Researcher: The target is the ribosomal silencing factor RsfS from Verrucomicrobiota, with this sequence: MSTKTKAELKGEELLAICCKTLDDAKAENIVALDVRGVSSITNYLVLASALAEPHLRALRRDLDKALKDHKVKILGVDEGDFSGWAVVDAFDVMIHLFSPETRDTYKLEALWKDGVSVDVEKLLGA

The starting minibinder is: SIMEAVFKYMEENYAEYETAEELLEEFAEVYGVDIEAIKKRKQLLKKIEVYFEGLKRPLKAAQ

Predicted starting complex, target first:
Amino acid sequence: MSTKTKAELKGEELLAICCKTLDDAKAENIVALDVRGVSSITNYLVLASALAEPHLRALRRDLDKALKDHKVKILGVDEGDFSGWAVVDAFDVMIHLFSPETRDTYKLEALWKDGVSVDVEKLLGA
Amino acid sequence: SIMEAVFKYMEENYAEYETAEELLEEFAEVYGVDIEAIKKRKQLLKKIEVYFEGLKRPLKAAQ
């Protein structure tokens, strides 16, 4: 028996996995916010733009697969209702995928600007 | 759409409610919508929850 399997990914390690998955899949304008201490529903918010609805679905599928491959639990998600905004809730990290029009409509990151910006390029480069 | 209606209601009324669930219950009553049909849409519920908390945070911080 090799070394014991590590417990669930959390925190910045999970955040890096999510952002890397999105970047590899060509998501645009990836923003990560550390919301510990200001949110009761998650510790990190990730926002990213898809180019179109099919791309949004692909990003969602890529995230689902990456999280499953790392044995990260996600909240069960209903299929097919992605009117330009999809949520992937991995509890410690909540990912919001938008079409550009929907991102401009809801301006979610402006509502959460009190969160601490995380340097996504540093996460991806580390 | 139901999402557009609930988000408009939320933007106009968030200060009157302690929780997104309270807001959603009143929205459903006022608009004659089956709240159980809304509760089955887990994506929508998550969007409502994060948006409501975002709206409420400045209000709580001002207290």

Every gain, loss or lack of change discussed here, like every structure, is computed rather than measured.

What does R57A do? The binder's Arg57, in helix 4, lies against the target's Val38 and Trp112, forms a salt bridge with Asp114 and hydrogen-bonds to the Leu111 backbone.

Modeller: Predicted affinity is essentially unchanged. Alanine only grazes the target's Asp114, so the arginine's contacts seem dispensable, perhaps because exposed salt bridges compete with water.

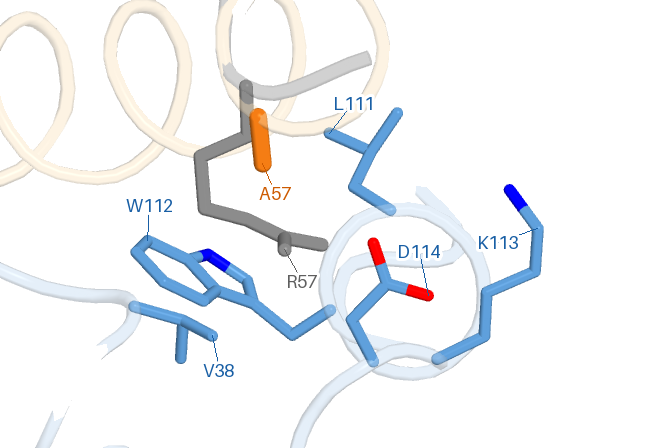
R57A near the target's Val38, Trp112 and Asp114, with the old side chain gray, the new one orange and target residues blue. Dashes in these pictures mark polar contacts in a single prediction; the text counts only contacts that most of the models share.

Researcher: And R57H, replacing the same arginine with a ring?

Modeller: It ranks level with the baseline. Histidine touches the target's Val38 and Asp114 without the salt bridge, again suggesting that this charge adds little.

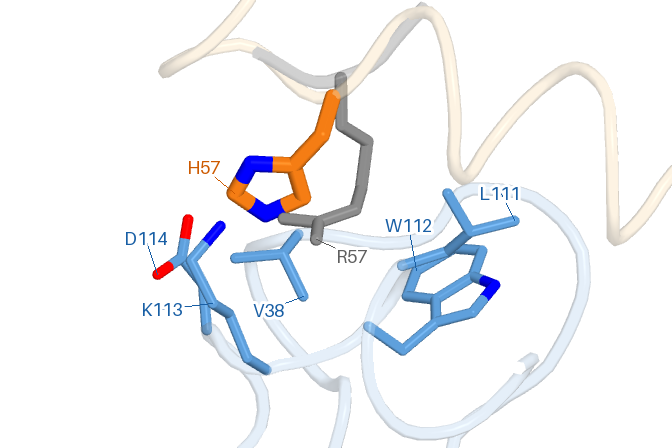
R57H beside the target's Val38 and Asp114.

Researcher: What about M3Y/K47N/V50Y/Y51W? In helix 1, Met3 contacts the target's Trp85 and Tyr106. In helix 4, Lys47 meets the target's Trp85 and Val87, Val50 nestles among Ile41, Met94, His96, Leu108 and Trp112, and Tyr51 rests on Tyr106 and Leu111.

Modeller: Predicted affinity decreases sharply, and the binder cannot be placed reliably. Tyrosine may overfill the space valine occupied, but no single substitution can be blamed.

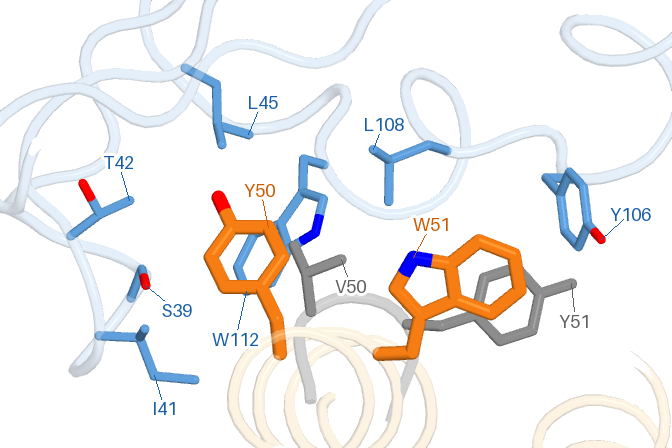
V50Y/Y51W near the target's Ile41, Tyr106, Leu108 and Trp112.

Researcher: How does K46F fare? Lys46, in helix 4, touches the target's Leu75 and pairs with Asp89.

Modeller: The effect is neutral in silico. Phenylalanine covers the target's Leu75, Gly76, Val87 and Asp89, but the salt bridge goes, as do backbone hydrogen bonds from binder residues 42 and 43 to Asp78. Added packing may just offset those losses.

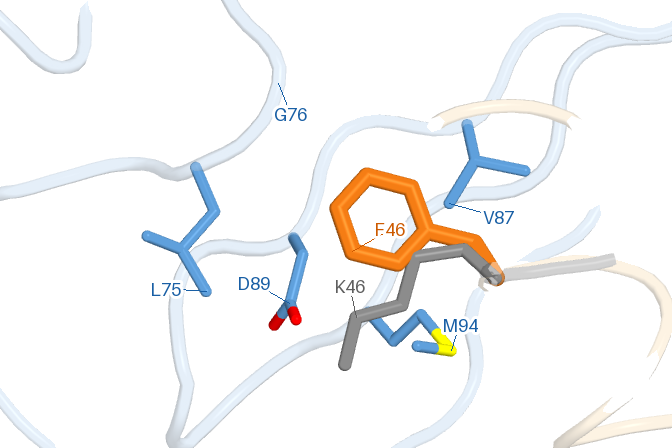
K46F with the target's Leu75, Gly76, Val87 and Asp89.

Researcher: And K42M? Lys42, at the start of helix 4, has a backbone hydrogen bond to the target's Asp78.

Modeller: The ranking holds steady. Methionine keeps that bond, which needs no particular side chain, and reaches the target's Leu75 without apparent benefit.

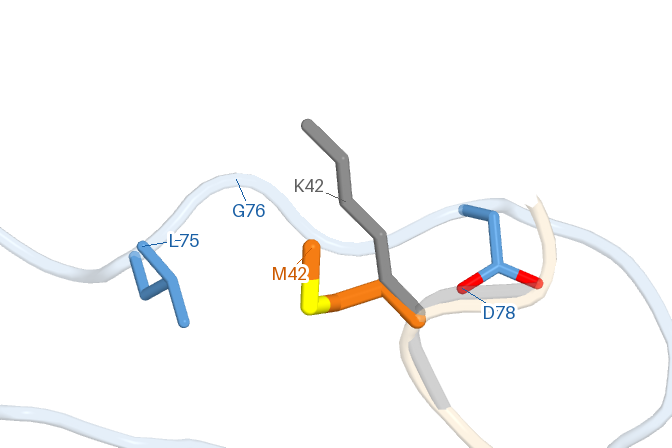
K42M near the target's Leu75 and Asp78.

Researcher: Take M3L/F7Y/R41H/K47R. Met3 and Phe7 both lean on the target's Trp85 and Tyr106, Arg41 pairs with its Asp81 from a loop, and Lys47 hydrogen-bonds to its Trp85 backbone.

Modeller: This mutant badly underperforms in silico and has no dependable binding arrangement. The substitutions look fairly conservative, yet together they may disturb the fit around the target's Trp85. Their individual effects are unknown.

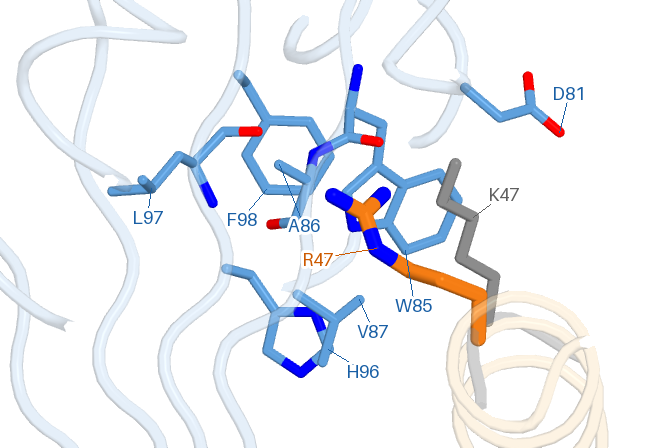
K47R, with the mutant laid onto the earlier design's pose, near the target's Asp81, Trp85 and Val87.

Researcher: What of R57Q, at the arginine that bridges to the target's Asp114?

Modeller: Predicted affinity increases, and this becomes the baseline. Glutamine stays against the target's Trp112 and hydrogen-bonds to the Val38 backbone. Since alanine and histidine brought no gain, the benefit probably comes from the amide's reach and bonding geometry more than from removing the charge.

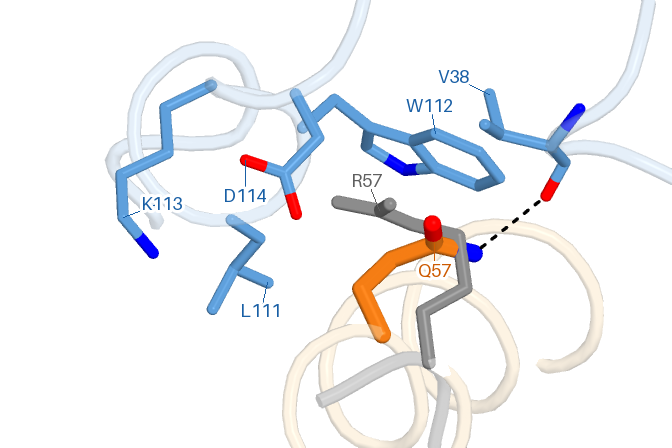
R57Q beside the target's Val38 and Trp112.

Researcher: How about K47W? Lys47 now hydrogen-bonds to the backbone of the target's Asp81 and Trp85, and lies along Trp85 and Val87.

Modeller: It is predicted to destabilize the complex severely. Tryptophan touches the target's Trp85, Phe98, Tyr106 and Leu108, but loses the hydrogen bonds. The site probably suits a slender chain whose amine can reach backbone carbonyls, and broader hydrophobic contact does not compensate.

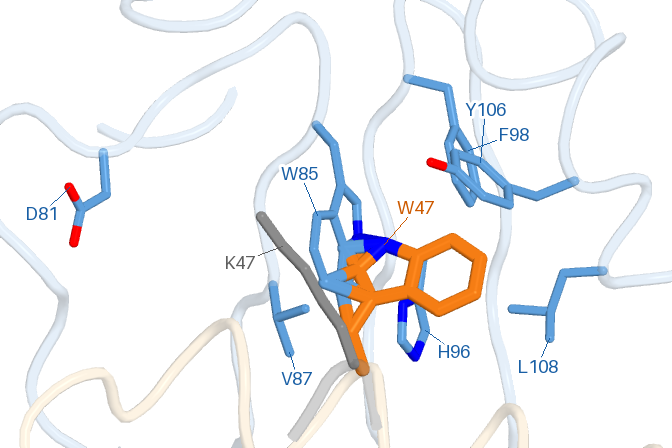
K47W among the target's Trp85, Phe98, Tyr106 and Leu108.

Researcher: Consider Q43H/E49A/V50T/P58Q, all in helix 4. Gln43 hydrogen-bonds to the target's Asp78 and Val87, Glu49 brushes its Ile41, Val50 sits by its His96, Leu108 and Trp112, and Pro58 has no lasting contact.

Modeller: The mutant ranks higher, and the whole set is carried forward. His43 spreads over the target's Leu75, Val77, Asp78 and Val87, and hydrogen-bonds to the Gly76 and Val87 backbone. Ala49 settles against the target's Ile41. Thr50, similar to valine in shape, adds a hydrogen bond to the target's His96, while Gln58 bonds to its Lys113 and Leu111 backbone. The binder's Gln57 switches to the backbone of the target's Lys113 and Asp114. Polar bonds added with little extra bulk could explain the gain, but the credit belongs to the set.

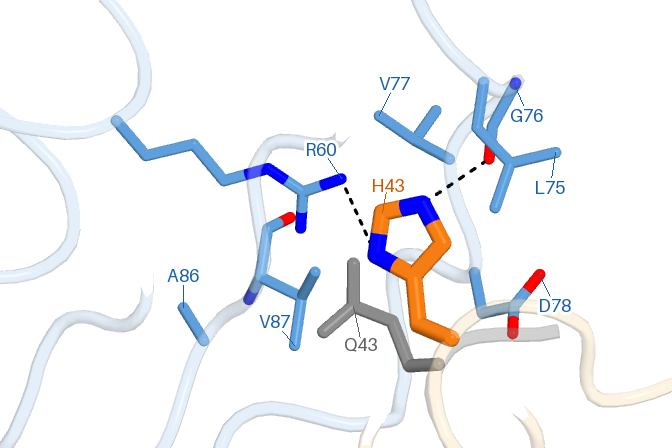
Q43H with the target's Leu75, Gly76, Val77, Asp78 and Val87.

Researcher: What happens with F7M, where the phenylalanine contacts the target's Trp85 and Tyr106?

Modeller: It is predicted to stabilize the complex and joins the baseline. Methionine keeps both partners, while the binder's Met3 reaches the target's Ser83 and Lys47 gains a salt bridge to Asp78. A flexible chain may let the binder settle more comfortably against these rings.

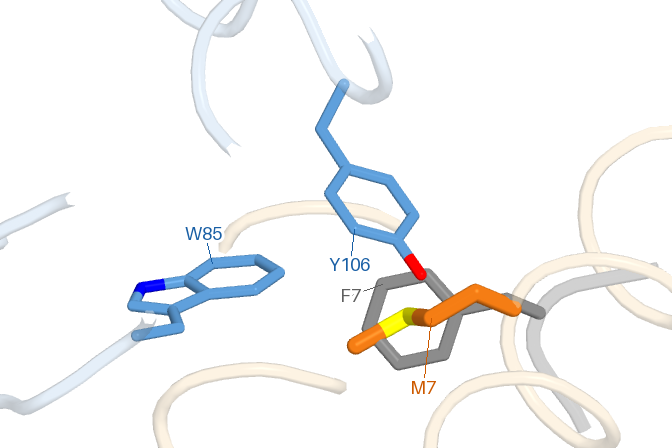
F7M against the target's Trp85 and Tyr106.

Researcher: And E4M/H43K/K47M/E53M? Glu4 skims the target's Tyr106, His43 covers its Leu75 to Asp78 loop, Lys47 bonds to its Asp78 and Trp85, and Glu53 hydrogen-bonds to its Ser39 and Ser40.

Modeller: It ranks far lower. Met4 and Met47 find the target's Phe82, but Lys43 covers less of the loop, and the methionines at 47 and 53 cannot reproduce the polar bonds. Losing those anchors is a plausible cause, consistent with K47W, though the effects cannot be separated.

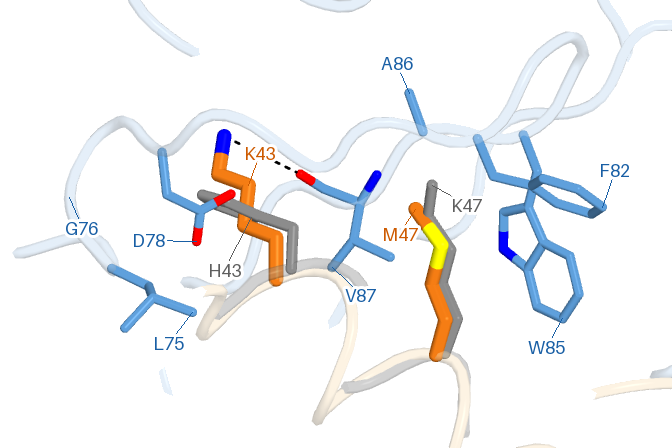
H43K/K47M near the target's Asp78, Phe82, Trp85 and Val87.

Researcher: What about H43Y alone? The histidine lies on that loop and the target's Val87, hydrogen-bonding to the Gly76 backbone.

Modeller: Predicted affinity decreases. Tyrosine retains those contacts, adds the target's Val88 and bonds to the Leu75 backbone, so its own contacts don't explain the drop. The larger ring may shift the binder, whose Lys47 trades the target's Asp78 for Asp81.

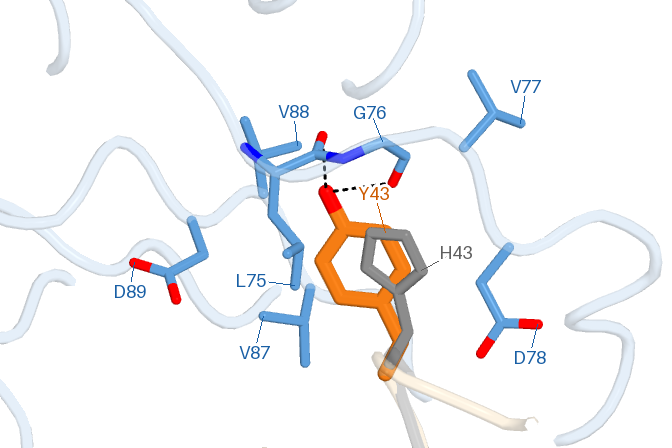
H43Y by the target's Leu75, Gly76, Val87 and Val88.

Researcher: And K42P? Lys42 currently touches just the target's Leu75.

Modeller: There is no appreciable change in rank. Proline keeps that contact and is probably tolerated because it sits in the first turn of the helix.

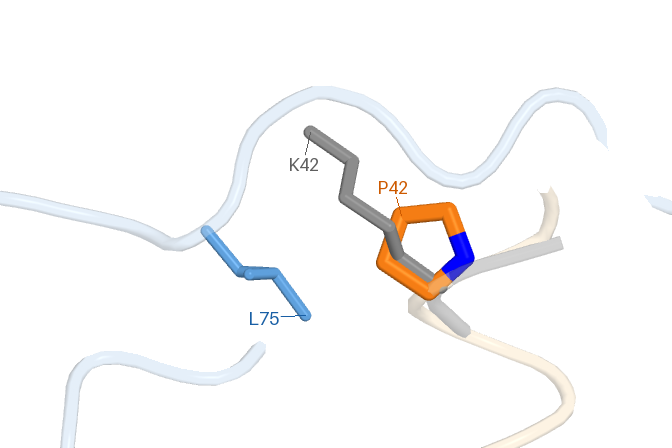
K42P next to the target's Leu75.

Researcher: What does A61K do? Ala61, in the binder's tail, has no consistent target contact.

Modeller: Predicted affinity stays about the same. Lysine forms a salt bridge with the target's Asp114, while the binder's Gln57 loses its bond to that residue's backbone. As with Arg57, pairing a charge here seems to earn little.

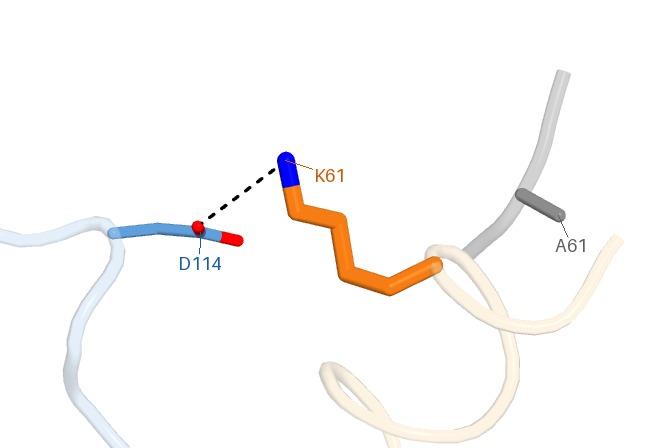
A61K near the target's Asp114.

Researcher: How does M3F compare? Met3 now rests against the target's Ser83 and Trp85.

Modeller: It underperforms the baseline in silico. Phenylalanine contacts the target's Trp85 and Tyr106 but leaves Ser83. The binder's Arg41 loses its salt bridge to the target's Asp81, which Lys47 takes up in place of Asp78. A rigid ring may fit less easily here than methionine, echoing position 7.

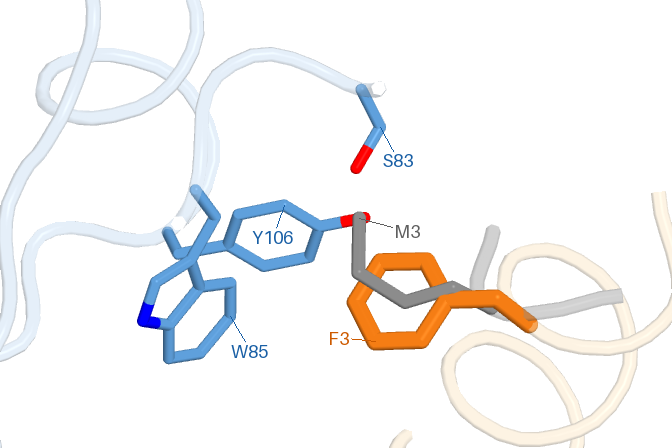
M3F with the target's Ser83, Trp85 and Tyr106.

Researcher: And Y17F, in a binder loop with no persistent target contact?

Modeller: It ranks alongside the baseline. Phenylalanine also stays clear of the target, so the lost hydroxyl presumably matters little.

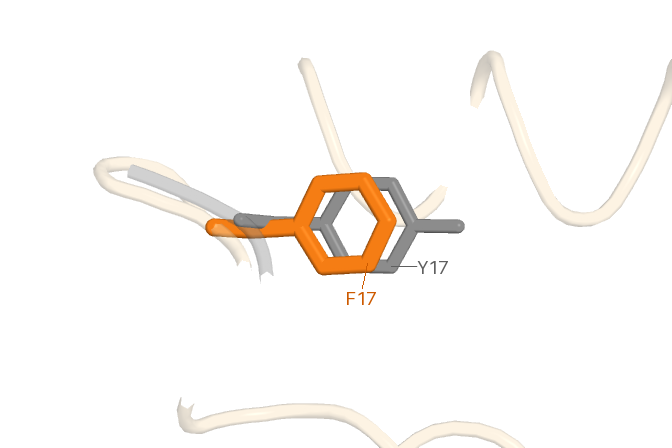
Y17F, with no target residue close enough to be drawn.

Researcher: Which design is best overall?

Modeller: The one carrying F7M/Q43H/E49A/V50T/R57Q/P58Q, which ranks far higher than the start and has a confidently predicted interface: SIMEAVMKYMEENYAEYETAEELLEEFAEVYGVDIEAIKKRKHLLKKIATYFEGLKQQLKAAQ

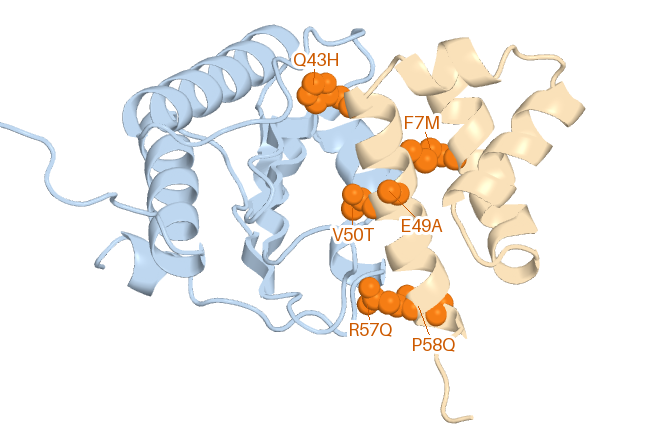
The final complex, with the target pale blue, the binder pale orange and side chains that differ from the start as orange spheres.

Researcher: What does this target want from a binder?

Modeller: The predictions favor an interface carried by helix 4, combining close packing with well-placed hydrogen bonds. Binder position 47 favors lysine, reaching the target's Asp78 and Trp85 backbone; every mutant replacing it ranks far lower, though only tryptophan is tested alone. Position 43 favors histidine over tyrosine against the target's Leu75 to Asp78 loop, and position 57 favors glutamine beside its Trp112. In helix 1, flexible methionines at 3 and 7 suit the target's Trp85 surface better than phenylalanines.

Less certain, because never changed alone, are a compact threonine at 50 by the target's His96, alanine at 49 on its Ile41, Tyr51 on its Tyr106 and Leu111, Glu53 at its Ser39 and Ser40, and Gln58 at its Leu111 backbone. Binder positions 17, 42, 46 and 61 tolerate the substitutions tried.

The predictions argue against larger aromatics at 3, 43 and 47, against trading polar anchors for hydrophobic contact, and against relying on a salt bridge to the target's Asp114.